Side-chain swaps in a minibinder against an HTH-type transcriptional regulator

The target, an HTH-type transcriptional regulator: MGDDNMNEVMREVLDSLAKIGKQWGIGESVGRVLGFLLFKSCPVTQREIEEGTGYSRGLISRSLGKLRKGPMIRVEREGREIRYSINTSLTESFGDLLKRFLADDIKPMIELLSTSLDKIGDAKVKETFTAMLHEYRKLKLAVLIFSRIMDELNMMPIDIEEGNVEEVAKNISVKIMR

The starting binder, 74 residues long: MTPAEKARLYARGWQEDVVDIVNDAVRKLRAADGDVSAFDAQFELVFKLQSYSRKLPGQVLEVLRDLAEEEAES

Here is the predicted structure of the unmutated complex.
């Protein structure tokens, strides 16, 4: 009876995270793998994920490949075994996501556009790429500011309570302006 | 299609899709009635922007290759 109730809870968690994964645009399978890791709340092997989700080895391998490049999971090596777990700090995970987006997508795009402009003779292409570069620089600034806010939140020594949210927000605003 | 026409097509598509992603996230944030809903919308925003932005470097490189080929033929 307890095992049947626990299996039903697990299926509900997996289904919920699959819907969230679809909504986020990372896919139902990636979401369901996250759901399994959330339910177990301990490091697990790929085989355990395959058994728990019912997904094929290939699908789990691709899903974990996507998750390893992001901030949502931890990957630990224990001897010859690789184990996976969910990162439970949402603010740390989101802060890492912003930093990865900046480093892996935004900065390389700015570099590509800026180094290409001097080599372009076609006036219309040059105008278009210049406009794109300006938009990417605005995006870079926005993400940098957001990343700084997340860094300040993650270094806070006290819990944020409902009664002090505005005070904490004011203090963070002063610190990031320095 | 000329390299200039292709550049405008890709830049316009990127701008329109990014605006749609941001507008959808703003709508969800305004409708959110709890911390989980708001956090969900923020993750969705960044994941979708990241996934979409990974296509653009290839499109830029395609335009650059087309431009070089056009110059070699003239």
């Amino acid at each position: 009876m307890g095992d049947d109730n626990m299996n039903e809870v697990m299926r509900e968690v997996l289904d919920s995270l699959a819907k969230i994964g679809k909504q986020w645009g990372i896919g139902e399978s990636v979401g369901r793998v996250l759901g399994f890791l959330l339910f177990k709340s301990c490091p697990v092997t790929q085989r355990e994920i395959e058994e728990g989700t019912g997904y094929s080895r290939g699908l789990i391998s691709r899903s974990l490949g996507k998750l390893r490049k992001g901030p949502m999971i931890r990957v630990e090596r224990e001897g010859r075994e690789i184990r996976y777990s969910i990162n439970t700090s949402l603010t740390e995970s989101f802060g890492d996501l912003l930093k990865r987006f900046l480093a892996d997508d935004i900065k390389p795009m700015i570099e590509l556009l800026s180094t290409s402009l001097d080599k372009i003779g076609d006036a219309k292409v040059k105008e278009t790429f210049t406009a794109m570069l300006h938009e990417y620089r605005k995006l870079k600034l926005a993400v940098l500011i957001f990343s700084r806010i997340m860094d300040e939140l993650n270094m806070m020594p006290i819990d944020i309570e409902e009664g002090n949210v505005e005070e904490v927000a004011k203090n963070i605003s002063v610190k990031i302006m320095r | 299609m000329t390299p200039a026409e292709k550049a405008r097509l890709y830049a316009r598509g990127w701008q329109e899709d990014v605006v749609d992603i941001v507008n959808d996230a703003v709508r969800k944030l305004r409708a959110a009635d709890g911390d989980v809903s708001a956090f969900d919308a923020q993750f969705e925003l960044v994941f979708k922007l990241q996934s979409y932005s990974r296509k653009l470097p290839g499109q830029v490189l395609e335009v650059l290759r087309d431009l070089a080929e056009e110059e070699a033929e003239s």

The site is mostly helical and hydrophobic, running from target F94, L97 and F101 to M109, L112, F129 and M132, with acidic D105 along the way. The binder lays its second helix along this surface, while its first helix meets the target between K124 and Y136. All structures and binding effects here are computed predictions, not laboratory measurements. Each mutant is built on the running best and compared with it, and every swap is in the binder.

How would you rate F47L with Q50Y: helps, hurts, or neutral?

Result: Predicted to hurt badly. In the start, binder F47 rests against target W24, I26 and L97, while binder Q50 touches target F101 and hydrogen-bonds to D105. The mutant cannot be placed reliably on the target, and neither second-helix swap can be blamed alone. The start remains the running best.

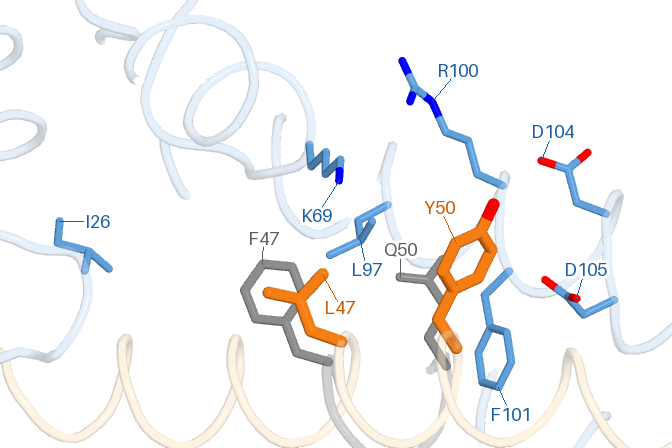
Q50Y and F47L near target I26, L97, F101 and D105, with old side chains gray, new ones orange and target residues blue. Throughout, dashed lines are the polar contacts of just the one model drawn; the text follows the consensus of the predictions, so the two can differ.

Would you expect A11F with Q42L to destabilise the complex?

Result: No, the complex is likely stabilised. On the first helix, A11 reaches only target M132, whereas F11 also covers T128, A131 and E135. On the second, L42 keeps target F94 and adds F146. Both swaps plausibly bury more nonpolar surface, and they carry forward together.

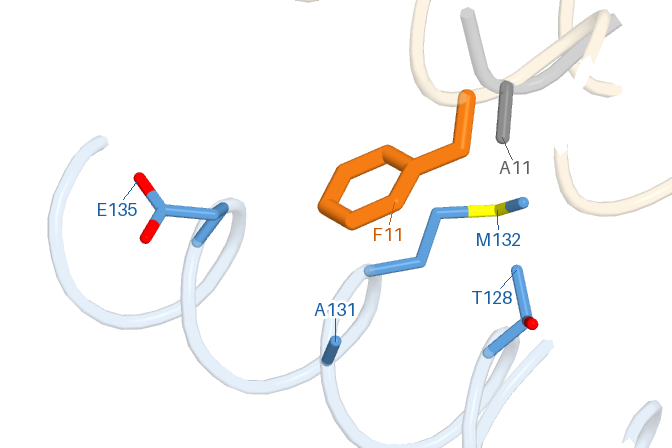
A11F beside target T128, A131, M132 and E135.

Will the target be bound less tightly after F39W?

Result: No, more tightly, by prediction. This second-helix ring keeps target L90, T91 and F94 and now meets M150. Tryptophan may fill the hydrophobic patch better in this setting, though the new contact need not be the cause. W39 joins the running best.

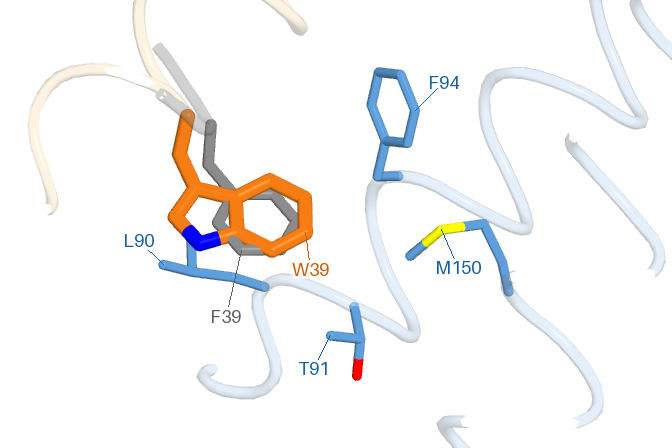
F39W beside target L90, T91, F94 and M150.

Should you worry that F11D with Q50G might wreck binding?

Result: Yes, binding is predicted to worsen greatly. The swaps remove the ring lying over target M132 and the amide bonded to target D105, and glycine tends to loosen helices. No dependable bound arrangement emerges, so the new contacts are unknown. Both swaps are dropped.

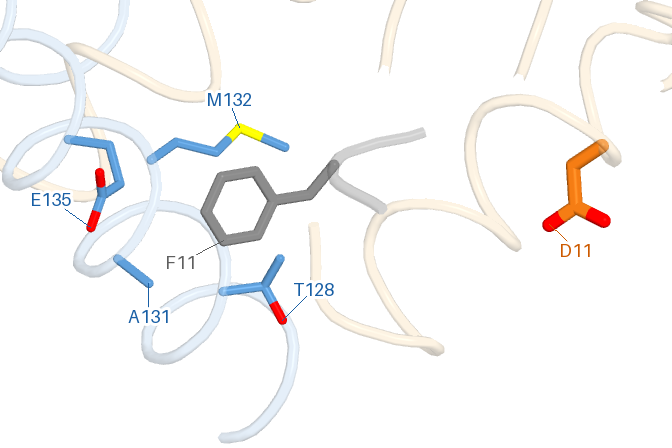
F11D, laid onto the earlier design's pose, near target T128, A131, M132 and E135.

Consider R8F with L42K. Does the pair raise, lower, or preserve binding?

Result: It lowers predicted binding sharply. First-helix position 8 only grazes target T128 with either side chain. K42 lies against target F94 as leucine did, and binder D40 loses a backbone hydrogen bond to target W24. A charge in a hydrophobic patch is a plausible cause, but the swaps are not separated. Neither is kept.

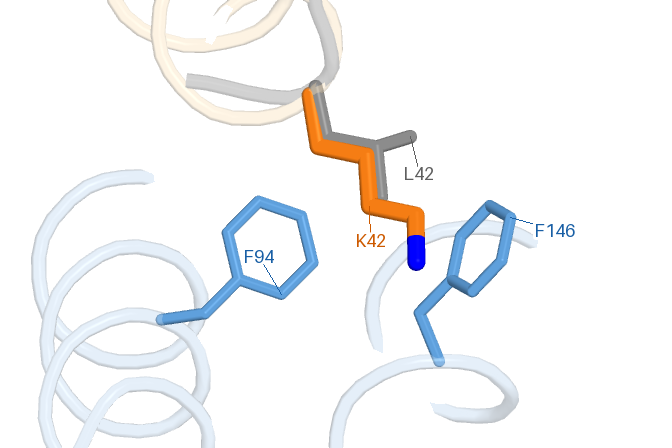
L42K beside target F94 and F146.

F11D alone: keep or toss, binding-wise?

Result: Toss; predicted binding worsens. Aspartate retains target T128 and M132 but loses A131 and E135, and binder contacts with target W24 and M72 fall away elsewhere. A short acid probably covers this patch poorly and may repel target E135. The drop is smaller than with Q50G included, suggesting that the glycine does additional harm.

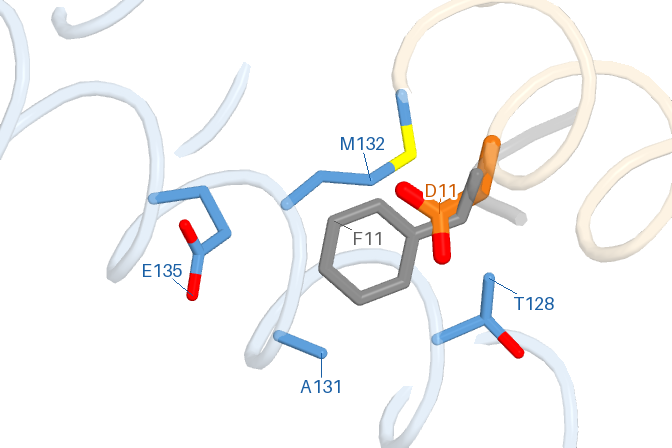
F11D beside target T128, A131, M132 and E135.

Rate Q50L: helps, hurts, or neutral?

Result: Predicted to hurt. Leucine still touches target F101 and D105 but cannot hydrogen-bond to the acid, which probably prefers a polar neighbour. The backbone bond from binder D40 to target W24 also disappears. Q50 stays.

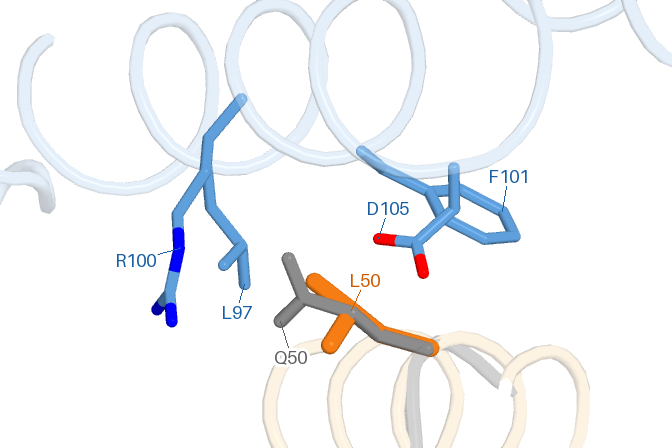
Q50L beside target L97, R100, F101 and D105.

Would you expect P57K with E73A to destabilise the complex?

Result: No, it is likely stabilised. P57 touches target M109, and K57 adds L112, while position 73 makes no lasting contact either way. Binder S53 gains a hydrogen bond to target Y136, although binder D40 and F43 let go of target W24. Removing proline may regularise the second helix, but the credit belongs to the pair, and both enter the running best.

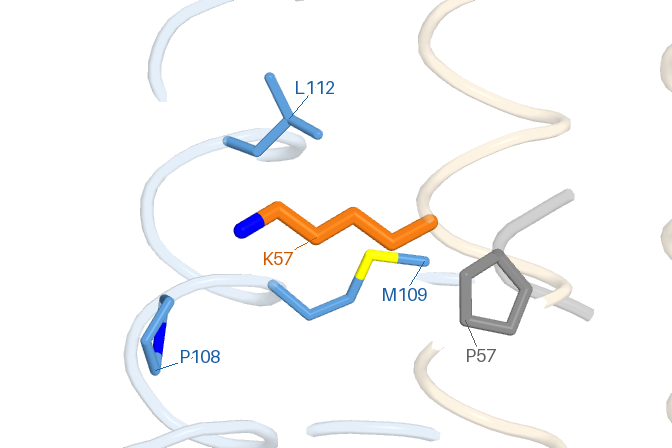
P57K beside target P108, M109 and L112.

Will the target be bound less tightly after R8E with W39F?

Result: No, about equally tightly, as modelled. E8 brushes target T128, as arginine did, and also K124. F39 reaches the same target residues as tryptophan, including M150, so that contact does not require the larger ring. The running best is unchanged.

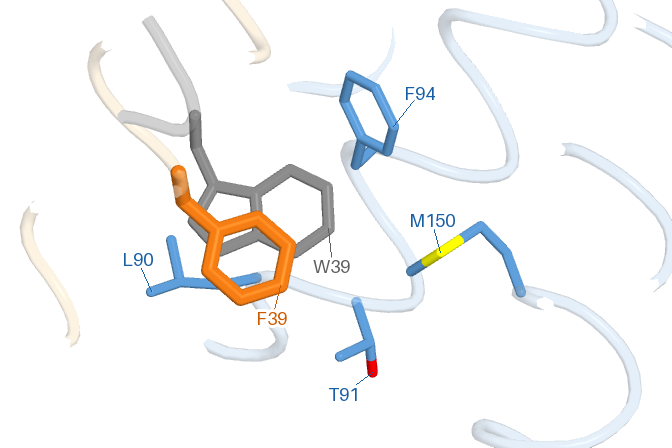
W39F beside target L90, T91, F94 and M150.

Is there reason to worry about R8E with D40S?

Result: Yes, binding is predicted to worsen. E8 turns a glancing contact with target T128 into a hydrogen bond. On the second helix, S40 hydrogen-bonds to target W24, where D40 had no steady partner. These gains do not explain the decline, and the pair is dropped.

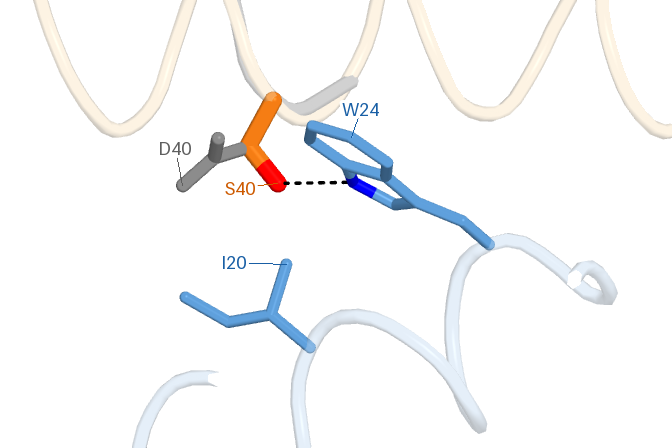
D40S near target I20 and W24, with the old binder laid onto the new pose.

Consider D40S alone. Does it raise, lower, or preserve binding?

Result: It lowers predicted binding. Serine again forms hydrogen bonds to target W24, so the contacts leave the loss unexplained. The swap is enough to do harm without R8E, and D40 stays.

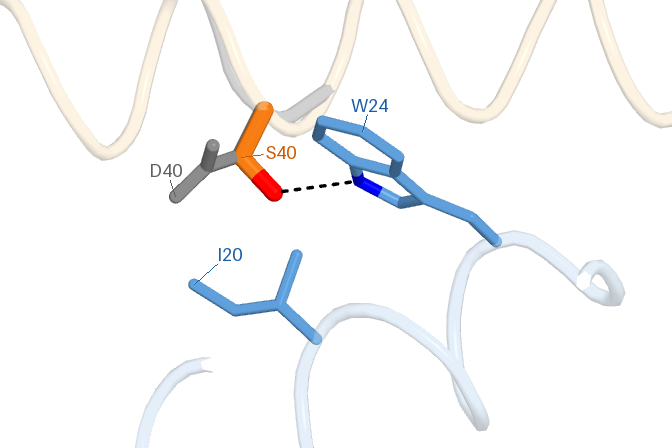
D40S beside target I20 and W24, with the old binder superimposed on the new pose.

S37L with R54K: keep or toss?

Result: Either; predicted binding is about the same. On the second helix, L37 reaches target W24 and I26, where serine had no regular contact. K54 preserves arginine's salt bridge to target D105. With no clear gain, the running best stands.

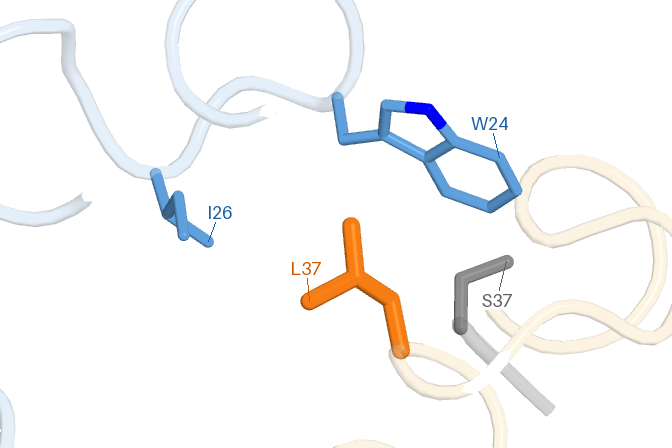
S37L beside target W24 and I26.

Rate S37L with L64F: helps, hurts, or neutral?

Result: Neutral, by prediction. L37 now meets target I20, and F64 adds target L112 to leucine's S116, I120 and F129. Meanwhile, binder V60 loses target L112 and L113, and binder L67 loses target I120, so the bulkier ring may just redistribute packing. Neither swap carries forward.

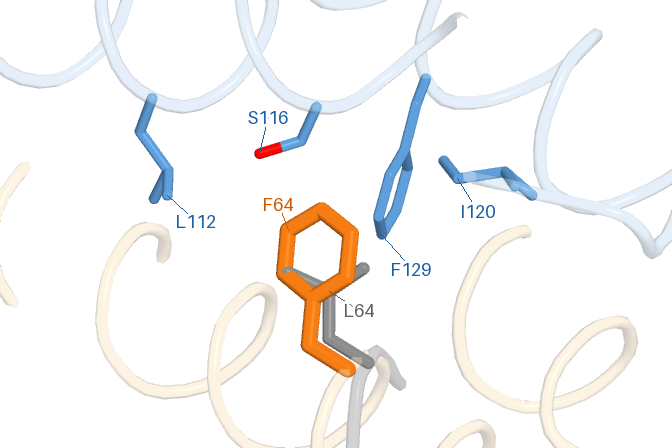
L64F beside target L112, S116, I120 and F129.

Would you expect F47Y with R54A to destabilise the complex?

Result: No, stability likely stays about the same. Y47 keeps target L97 and adds K69, while A54 gives up the salt bridge to target D105. Either that bridge is worth little or the tyrosine compensates. The running best holds.

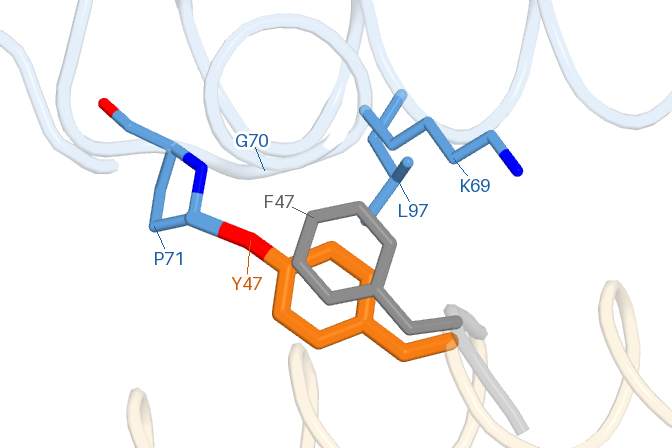
F47Y beside target K69, G70, P71 and L97.

Will the target be bound less tightly after W39F with G58A?

Result: No, it is expected to be held about as tightly. F39 loses target L90 but retains T91, F94 and M150, apparently enough here. Binder position 58 has no persistent contact before or after. Neither swap is adopted.

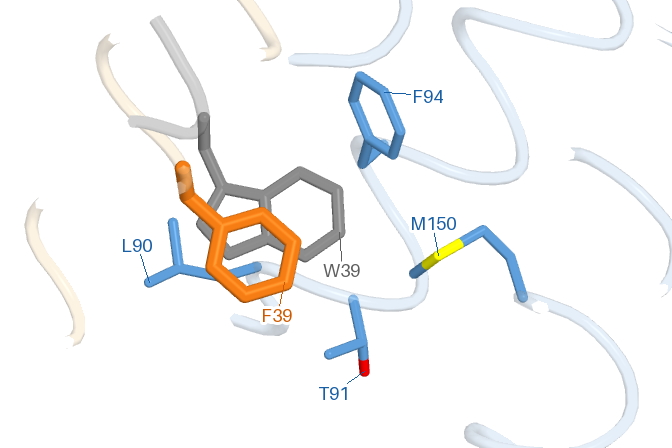
W39F among target L90, T91, F94 and M150.

Should you worry that W39F with K57E might wreck binding?

Result: No, the pair seems to leave predicted binding alone. F39 keeps tryptophan's partners, and E57 holds target M109 while losing L112. Tolerating this charge reversal suggests that a positive charge is not essential at binder position 57. The running best stays.

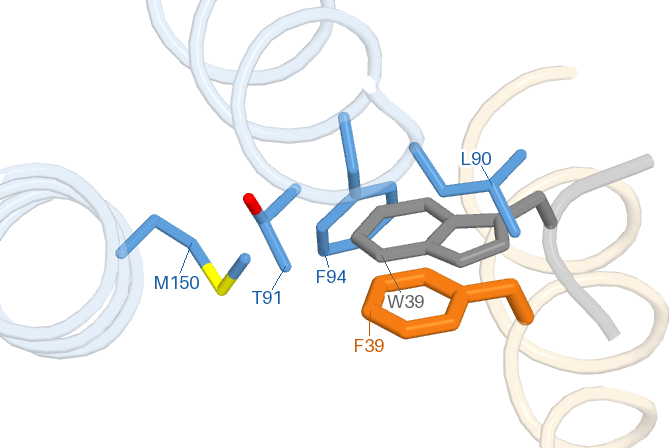
W39F near target L90, T91, F94 and M150.

Consider L42F with R54L. Does the pair raise, lower, or preserve binding?

Result: It roughly preserves predicted binding. F42 sits against target F94 and F146 just as leucine does, while L54 forfeits the salt bridge to target D105. That bridge again looks dispensable, though its loss is not tested alone. Neither swap is kept.

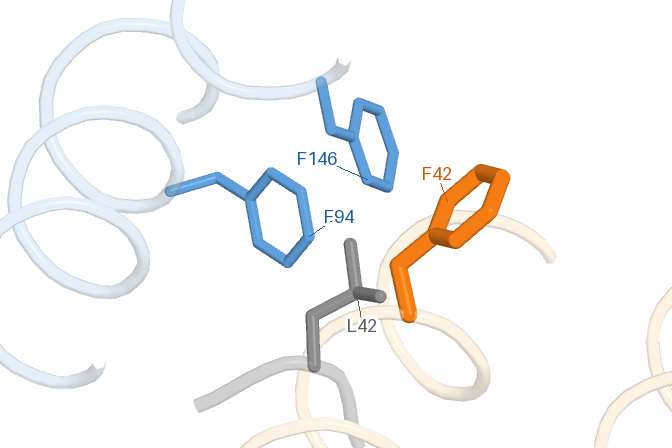
L42F beside target F94 and F146.

The overall best carries A11F, F39W, Q42L, P57K and E73A, and is predicted to bind far better than the start: MTPAEKARLYFRGWQEDVVDIVNDAVRKLRAADGDVSAWDALFELVFKLQSYSRKLKGQVLEVLRDLAEEEAAS

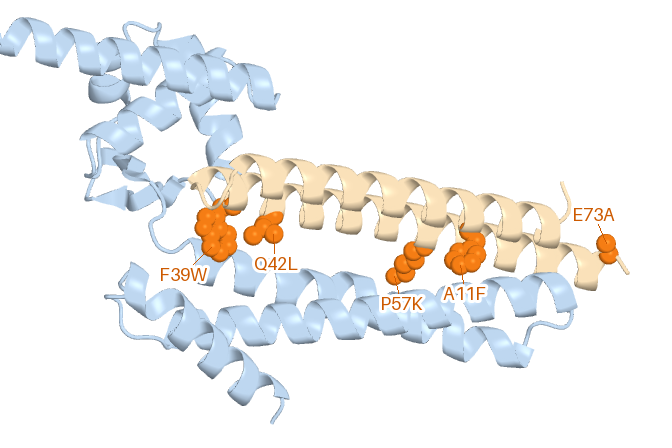
The whole final complex, with the target pale blue, the binder pale orange and side chains that differ from the start as orange spheres.

For this target, the predictions favor a long hydrophobic face. Binder F43, V46, F47 and L49 cover the region around target F94, L97 and F101, while binder L56, V60, L61, V63, L64 and L67 extend the stripe over target M109, L112, I120 and F129. Binder position 11 does best with phenylalanine, and 42 suits leucine or phenylalanine. Position 39 suits an aromatic ring: tryptophan wins as a single swap, though phenylalanine keeps pace in later pairs.

The predictions also favor binder Q50 as a hydrogen-bond partner for target D105, aspartate over serine at binder position 40, and probably a helix-friendly residue in place of proline at 57. Position 54 appears tolerant. They argue against an acid at 11, leucine or glycine at 50 and, on paired evidence, lysine at 42 or F47L with Q50Y. Extra contacts near target W24 bring no predicted gain in these mutants, so a new contact alone is no reason to keep a swap.